# Design review of a minibinder against a Lactiplantibacillus plantarum NFACT domain

The starting design was a 63-residue helical minibinder, modelled against the NFACT RNA binding domain-containing protein of Lactiplantibacillus plantarum.

Starting design: MSKAAREFLRRLREAKSAEEFLELMKKLRKARKKYGLKNVSFSTIEDVAEFIEENGIEEEELV

Target sequence: HPPFYPASNPPPPATPRRFYTHDHVLVEVGKNSRQNDHLTLTARKDYYWMHAGGEIPGSHVVIHSNHPSEQTLQEAAVLTAYYSKGRQMNRVPVDVLTVGQMRKPKGAKAGLVTFSGPARTITVVPDATLAAELRDQEDIHHDAD

Structure prediction before any mutation:
């Protein structure tokens, strides 16, 4: 989501939403197509990556761990479902991969990536209360949602 | 933008429920598989329209 642009001092570029799981693992959630690309294409290749399954449009999500606990995977999947077009659904499949599996097709517009290799799916319920609970307090004033 | 892409984007924008939206995405998934295309992670519904256009997916595959 672009900020108000014609002002003489444009606001700083938006950054991904930041969350910490109860296990204290950083989870970043892109706010728009450009952030999604940047997040996915610059993160460490061994970090975990999530996106809403069933090709449902949604944010790219990066978990800052190369072997996240089951609790971290469940919590990150709930965030992924909440920040997708599946937010109102009772159950959302969430694809779990590593960043290293992701590819940006030549000439593709911002926000479109493909992947290769095996994927795991975790089905979760979107949960606004959990999203608020896990939100990094230092990040809250940057969230224009 | 192709007619197929424009029309599918309109249908996604006008969907009145999560169920209706999901049914549209199932049609896209079936078309993608028929065309032999790789799994895709979309950020926005506009990305879906771009995918349809770039891959030449015909309107009849999305009905």
């Amino acid at each position: 989501h672009p900020p108000f642009y014609p002002a003489s001092n444009p606001p700083p570029p938006a950054t991904p939403r930041r969350f910490y799981t109860h296990d204290h693992v950083l989870v970043e959630v892109g706010k728009n197509s450009r952030q999604n690309d940047h997040l996915t294409l610059t993160a460490r290749k061994d970090y975990y990556w999530m996106h809403a399954g069933g090709e449902i449009p949604g944010s790219h999500v990066v978990i800052h761990s190369n072997h996240p606990s089951e609790q971290t995977l469940q919590e990150a999947a709930v965030l992924t479902a909440y920040y997708s077009k599946g937010r109102q659904m009772n159950r959302v499949p969430v694809d779990v991969l590593t960043v290293g599996q992701m590819r940006k097709p030549k000439g593709a517009k911002a926000g479109l990536v493909t992947f290769s290799g095996p994927a795991r799916t975790i089905t979760v319920v979107p949960d606004a209360t959990l999203a608020a609970e896990l939100r990094d307090q230092e990040d809250i004033h940057h969230d224009a949602d | 933008m192709s007619k197929a892409a424009r029309e599918f984007l309109r249908r996604l924008r006008e969907a009145k429920s999560a169920e209706e939206f999901l049914e549209l995405m199932k049609k896209l998934r079936k078309a993608r598989k028929k065309y032999g295309l790789k799994n895709v992670s979309f950020s926005t519904i506009e990305d879906v329209a771009e995918f349809i256009e770039e891959n030449g997916i015909e309107e009849e595959e999305l009905v």

The binder sat on a site made mostly of loops. Its second helix laid A18, F21, L22 and M25 across target residues E55, I56, P57, K85 and M89, with R29 and R32 also reaching E55. In the following loop, binder residues N39 to S43 ran along the target's G111 to F115 stretch and made backbone hydrogen bonds with its H51, G58 and V113. On the third helix, E50 touched the target's K109.

All structures, and all verdicts on whether binding rose, fell or held, came from computation rather than measurement.

1. The first mutant carried R29E. On the binder's second helix, R29 had rested against the target's E55 and hydrogen-bonded to the backbone of G54. Predicted binding was essentially unchanged, so the starting design remained the current lead. The glutamate still touched E55, but it lost the hydrogen bond and brought like charges together, which suggests that the arginine's interactions offered little net benefit.

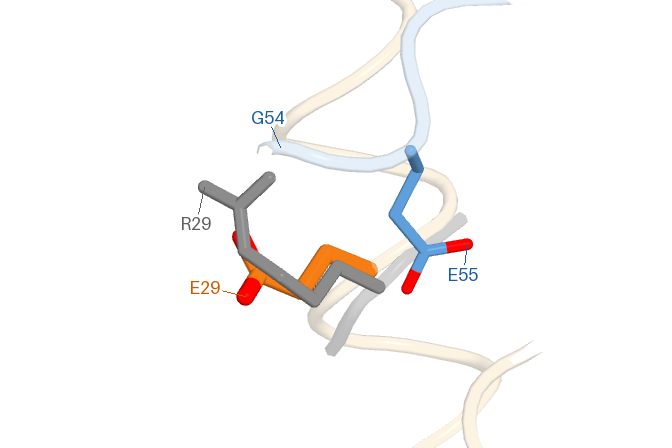
R29E beside target G54 and E55, with the old side chain in gray, the new one in orange and target residues in blue. Dashes in these pictures mark polar contacts in a single prediction; only those that persist from model to model count as bonds in the text.

2. L28I+S43L changed a helix residue that had grazed the target's E55, and a loop serine that had touched target S33 and hydrogen-bonded with N36, G58 and G111. The pair was predicted to bind far more tightly and became the current lead. I28 settled against E55, while L43 gave up the serine's hydrogen bonds and lay against S33, N36 and G111. New hydrogen bonds joined binder N39 to target F115 and binder S41 to target H60. Greater nonpolar burial and a better seated loop may explain the gain, though neither mutation can be credited alone.

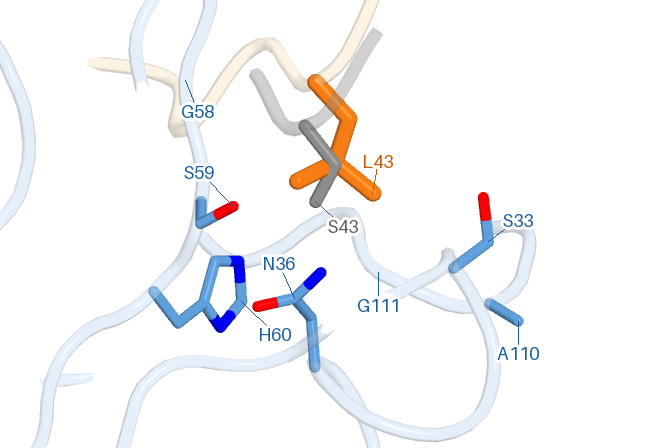
S43L among target S33, N36, G58, S59, H60, A110 and G111.

3. R32Y+E50Q replaced binder residues that, in the current lead, formed salt bridges with the target's E55 and K109, respectively. This mutant was a much poorer predicted binder and was dropped. It could not be placed reliably on the target, leaving its contacts unknown. Removing charge pairs from both helices is a plausible cause.

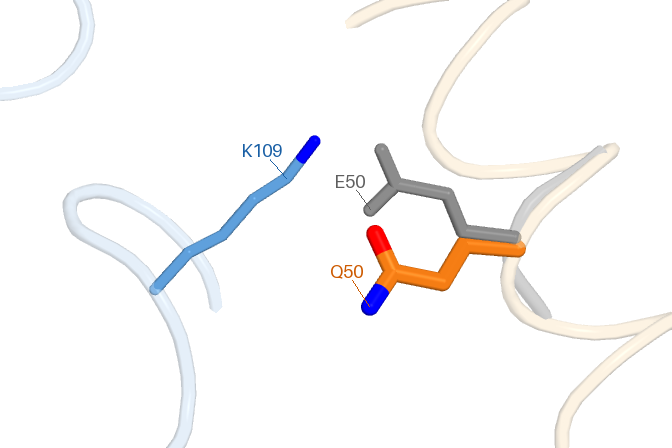
E50Q near target K109, with the mutant overlaid on the earlier design's pose.

4. In R29W+I45V, the binder exchanged an arginine lying against target E55 and a loop isoleucine that only brushed target P57. The combination was expected to reduce affinity sharply and was not kept. No dependable binding arrangement emerged. The bulky tryptophan may have been hard to accommodate, or the shorter valine may have supported the loop less well.

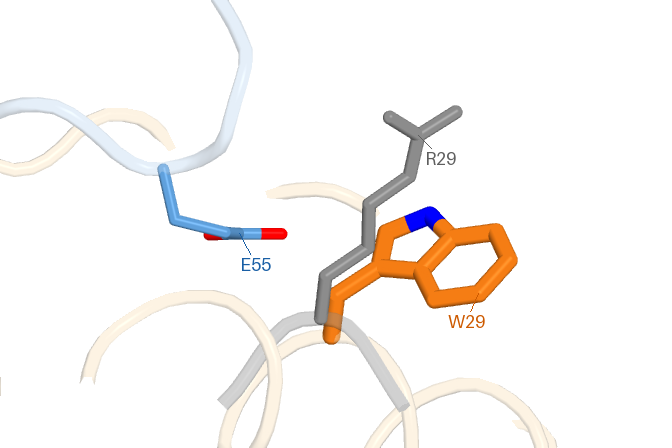
R29W next to target E55.

5. A18S+R32D altered opposite ends of the second helix, where A18 had touched target M89 and R32 had paired with target E55. Together they were computed to be strongly unfavorable, and the current lead stood. The mutant's position on the target was uncertain. Aspartate would turn an attraction to E55 into a repulsion, although the serine could also have contributed.

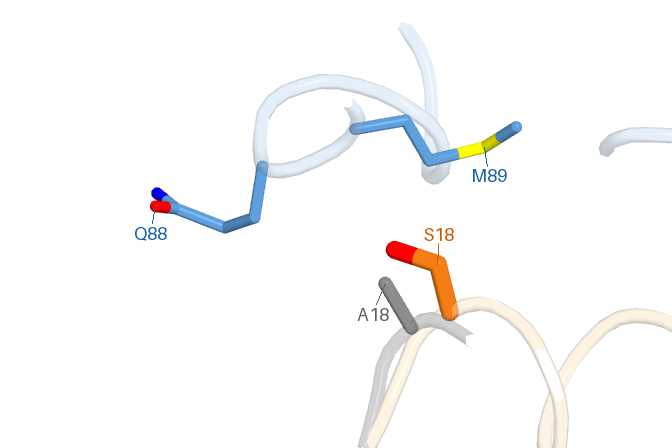
A18S with target Q88 and M89.

6. F21H changed a binder ring that had rested on the target's P57 and K85. This mutation alone was predicted to diminish binding greatly and was set aside. Modelling gave no trustworthy complex. Proline and the hydrocarbon stem of lysine offer a nonpolar surface, which probably suits phenylalanine better than the smaller, more polar histidine.

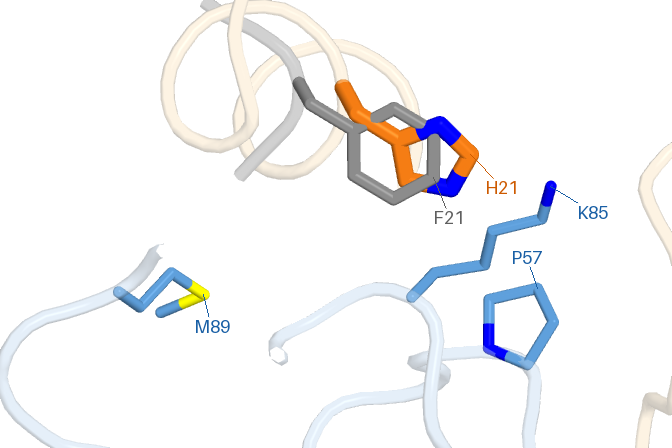
F21H alongside target P57, K85 and M89.

7. On the third helix, E50Y replaced the glutamate that formed a salt bridge with target K109. The mutant was predicted to bind much more weakly and went no further. Tyrosine still lay against K109, but the charge pairing was gone, and binder S41 lost its close packing with target H60. Contact with the lysine apparently could not substitute for an opposite charge.

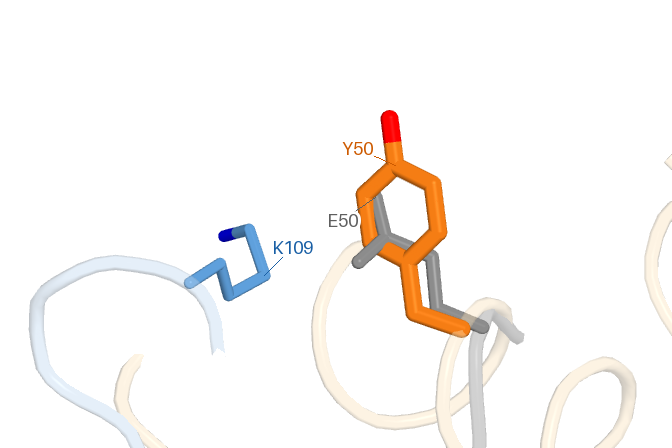
E50Y beside target K109.

8. A18Y+I28T enlarged the binder residue touching target M89 and put a smaller, polar one where isoleucine had met target E55. A large reduction in affinity was expected, so neither was retained. With no reliable placement, the cause stayed open: tyrosine may have crowded the surface around M89, or threonine may have covered E55 less well.

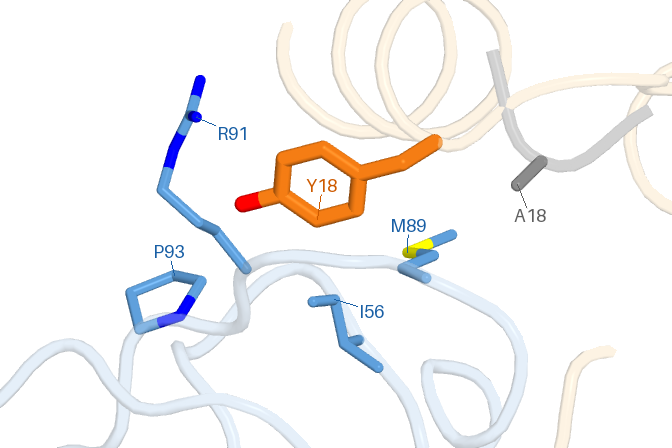
A18Y with target I56, M89, R91 and P93.

9. S41T added a methyl group to a binder loop serine nestled among target W49, H51, H60 and V113. The serine had hydrogen-bonded to H60 and to the backbone of G111 and V113. The change was computed to be highly unfavorable and was discarded. Threonine kept the bonds to V113 but lost those to H60 and G111, suggesting that this niche is too tight for a branched side chain to orient its hydroxyl as serine does.

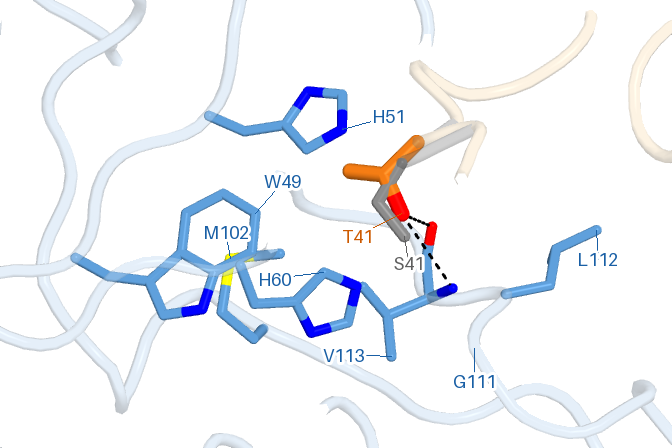
S41T among target W49, H51, H60, M102, G111, L112 and V113.

10. A18G removed the binder methyl group that had leaned on target M89. It was predicted to boost binding, and this mutant became the current lead. Glycine only skimmed M89, so the contacts do not explain the gain. Extra room or backbone freedom near the start of the helix may have helped neighboring residues settle.

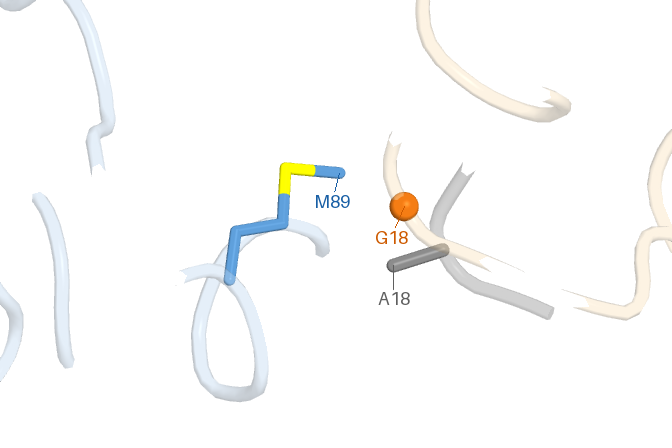
A18G next to target M89.

11. G18A+K38E restored alanine where glycine had grazed target M89, and reversed the charge of a loop lysine lying against target T114. The result was a far poorer predicted binder, so G18 and K38 stayed. Its bound arrangement could not be established. Alanine presumably gave back the preceding gain, and the size of the drop hints at a further cost from K38E, which was not tested alone.

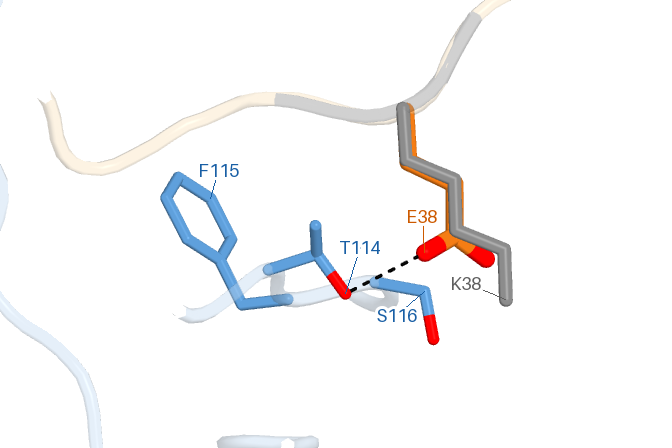
K38E near target T114, F115 and S116.

12. G18F put an aromatic ring at the same binder position, which had made only glancing contact with target M89. It was expected to reduce affinity substantially, and glycine was retained. The ring reached target I56, G86 and M89, and binder E50 lay closer against target K109. However, binder F21 lost contact with M89, and S41 no longer sat snugly against target H60. The added bulk seems to have made its contacts at the expense of more useful ones.

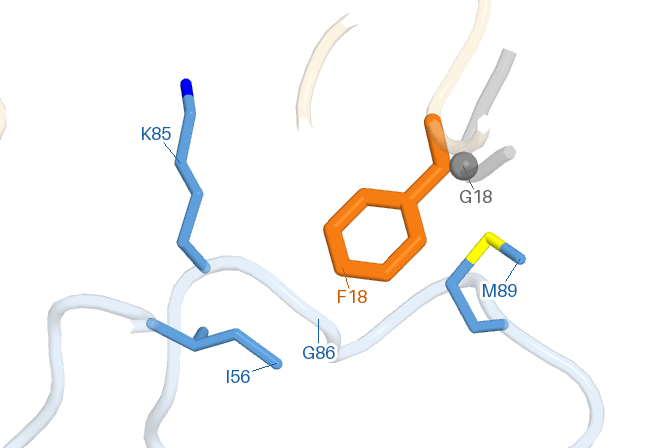
G18F with target I56, K85, G86 and M89.

13. R29E was tried again, now in a design where R29 touched target E55 without a hydrogen bond to G54. This time it was expected to enhance affinity, and it joined the current lead. E29 stayed against E55 despite their like charges, binder R32 gained close contact with E55, and binder N39 lost a hydrogen bond to target F115. These contacts give no clear explanation. Perhaps R32 fitted better, while the replaced arginine had less to lose than in the starting design.

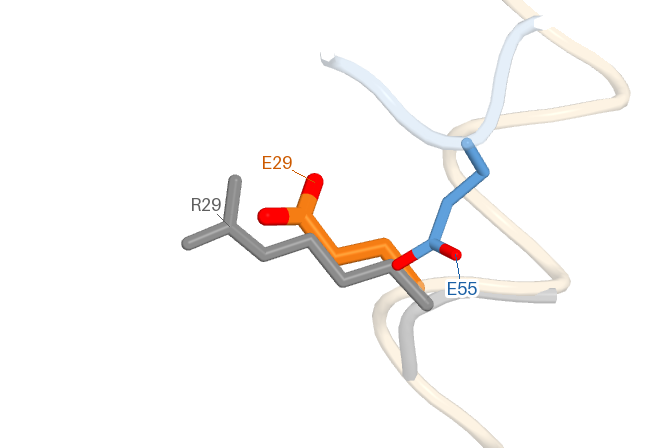
R29E beside target E55.

14. L43V shortened the binder loop residue that had spanned target S33, N36 and G111. The mutant was predicted to bind more weakly, and leucine stayed. Valine touched only G111, and closer contact of binder D47 and E50 with target K109 did not compensate. Leucine's extra length is probably what lets it reach the target helix bearing S33 and N36.

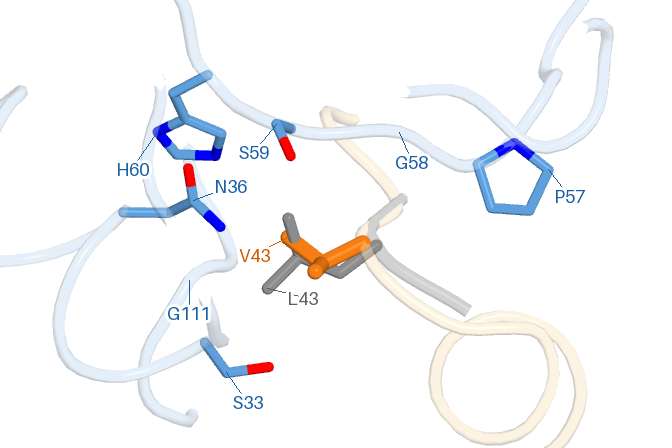
L43V among target S33, N36, P57, G58, S59, H60 and G111.

15. R32D, now on its own, replaced the arginine that lay along target E55 and formed a salt bridge with it. It was predicted to diminish binding severely and was rejected. No credible placement was found. The likely reason is that a short acidic side chain both forfeits the bridge and repels E55, which could also account for much of the result with A18S+R32D.

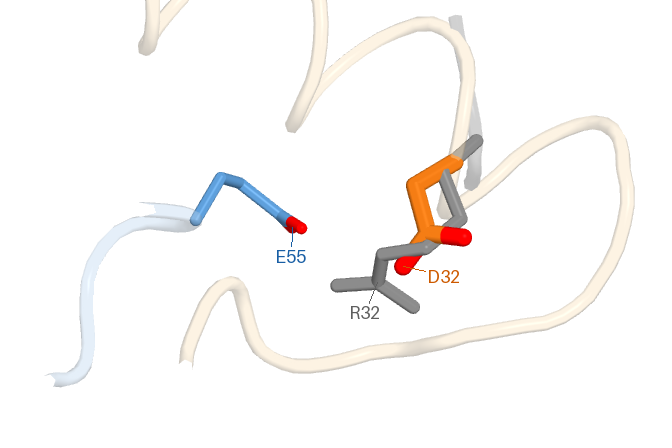
R32D near target E55, with the mutant superimposed on the earlier design's pose.

16. F21Y+E50R added a hydroxyl to the binder ring touching target P57, K85 and M89, and reversed a charge paired with target K109. This was a poorer predicted binder than the current lead and was not pursued. Y21 kept P57 and M89 but lost K85, while R50 put a positive charge near K109. Either change could account for the decline, in keeping with the earlier single mutations at these positions.

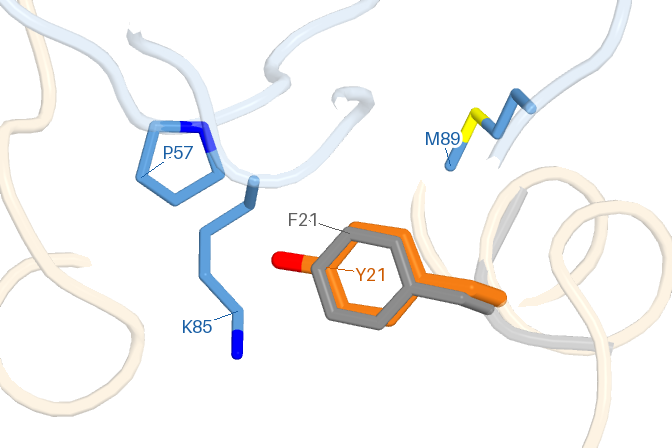
F21Y alongside target P57, K85 and M89.

17. L22I+D47N changed a leucine resting on target I56 and M89, and a third-helix aspartate that formed a salt bridge with target K109. Though chemically modest, the pair was computed to be very unfavorable and was left behind. The complex was too uncertain for its contacts to be read. Isoleucine's branching near the backbone may have spoiled the fit, and asparagine would have lacked the charge to pair with K109.

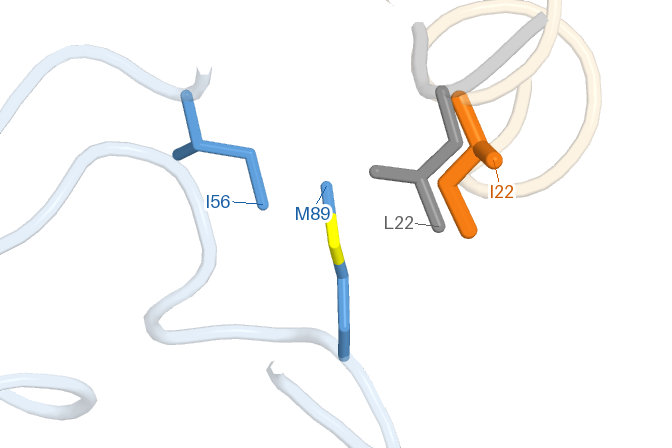
L22I near target I56 and M89, with the mutant overlaid on the earlier design's pose.

18. D47L swapped the same binder aspartate, a partner of target K109, for a nonpolar residue. Much weaker binding was predicted, and the current lead was unchanged. Leucine met target G111 and L112 instead. Binder S41 lost its contact with target W49 and its hydrogen bond to H60, and binder I28 parted from target E55. The mutation appears to have both removed a charge pair and disturbed the wider interface.

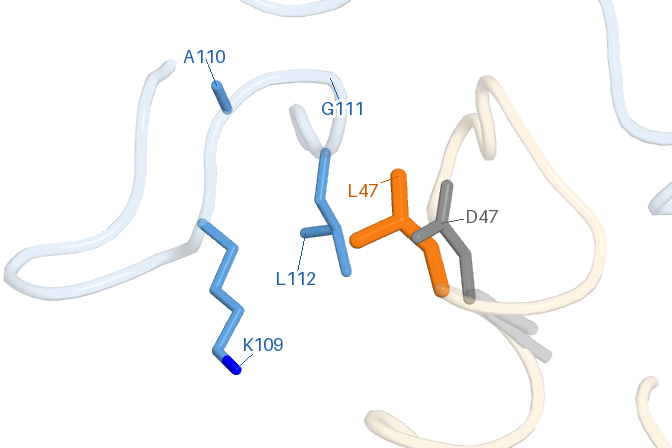
D47L with target K109, A110, G111 and L112.

19. R32L+D47E removed the binder charge paired with target E55 and lengthened an acid paired with target K109. The mutant was expected to reduce affinity markedly and was not adopted. It had no well-defined position on the target. Loss of the arginine would fit the other results at position 32, but a poorer fit of the longer acid cannot be excluded.

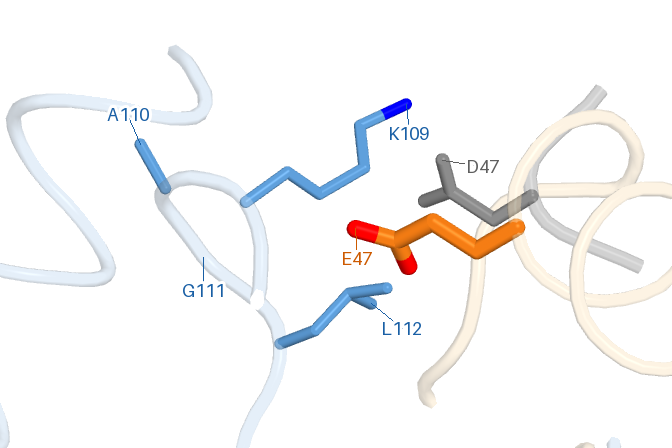
D47E near target K109, A110, G111 and L112, with the mutant superimposed on the earlier design's pose.

The best design overall was mutant 13, carrying A18G+L28I+R29E+S43L. It was predicted to bind far more tightly than the starting design, and its interface was modelled with confidence.

Final design: MSKAAREFLRRLREAKSGEEFLELMKKIEKARKKYGLKNVSFLTIEDVAEFIEENGIEEEELV

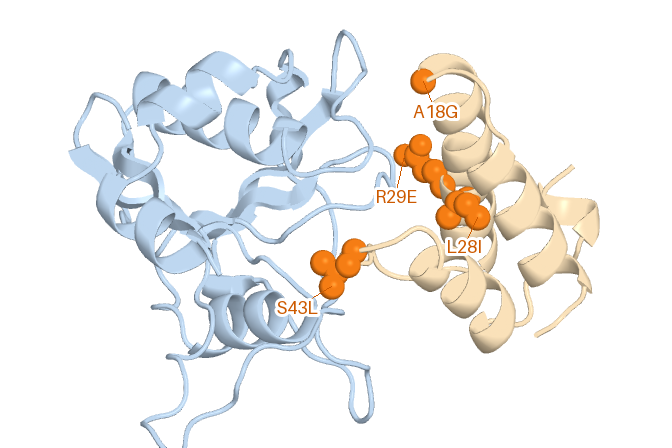
The whole final complex, with the target in pale blue, the binder in pale orange and side chains that differ from the start as orange spheres.

Against this target, the predictions favor a binder loop whose backbone at N39, S41 and F42 hydrogen-bonds to the target's F115, V113, G58 and H51. They favor a small, unbranched hydroxyl side chain at binder position 41, within reach of target H60, and leucine over valine at 43 to span target S33, N36 and G111.

On the second helix, the preferred model has F21 and L22 covering the nonpolar surface of target I56, P57, K85 and M89, with glycine nearby at 18. Binder I28 lies against target E55, although its contribution was never separated from that of L43. Complementary charges are favored on both helices: arginine at 32 for target E55, and acids at 47 and 50 for target K109. Glutamate at 29 was neutral in one background and favorable in another, so it does not amount to a general rule.

The predictions argue against bulk at 18, polar rings at 21, branching at 41, shortening the leucine at 43, and removing or reversing the charges at 32, 47 and 50, even where a replacement makes new contacts of its own.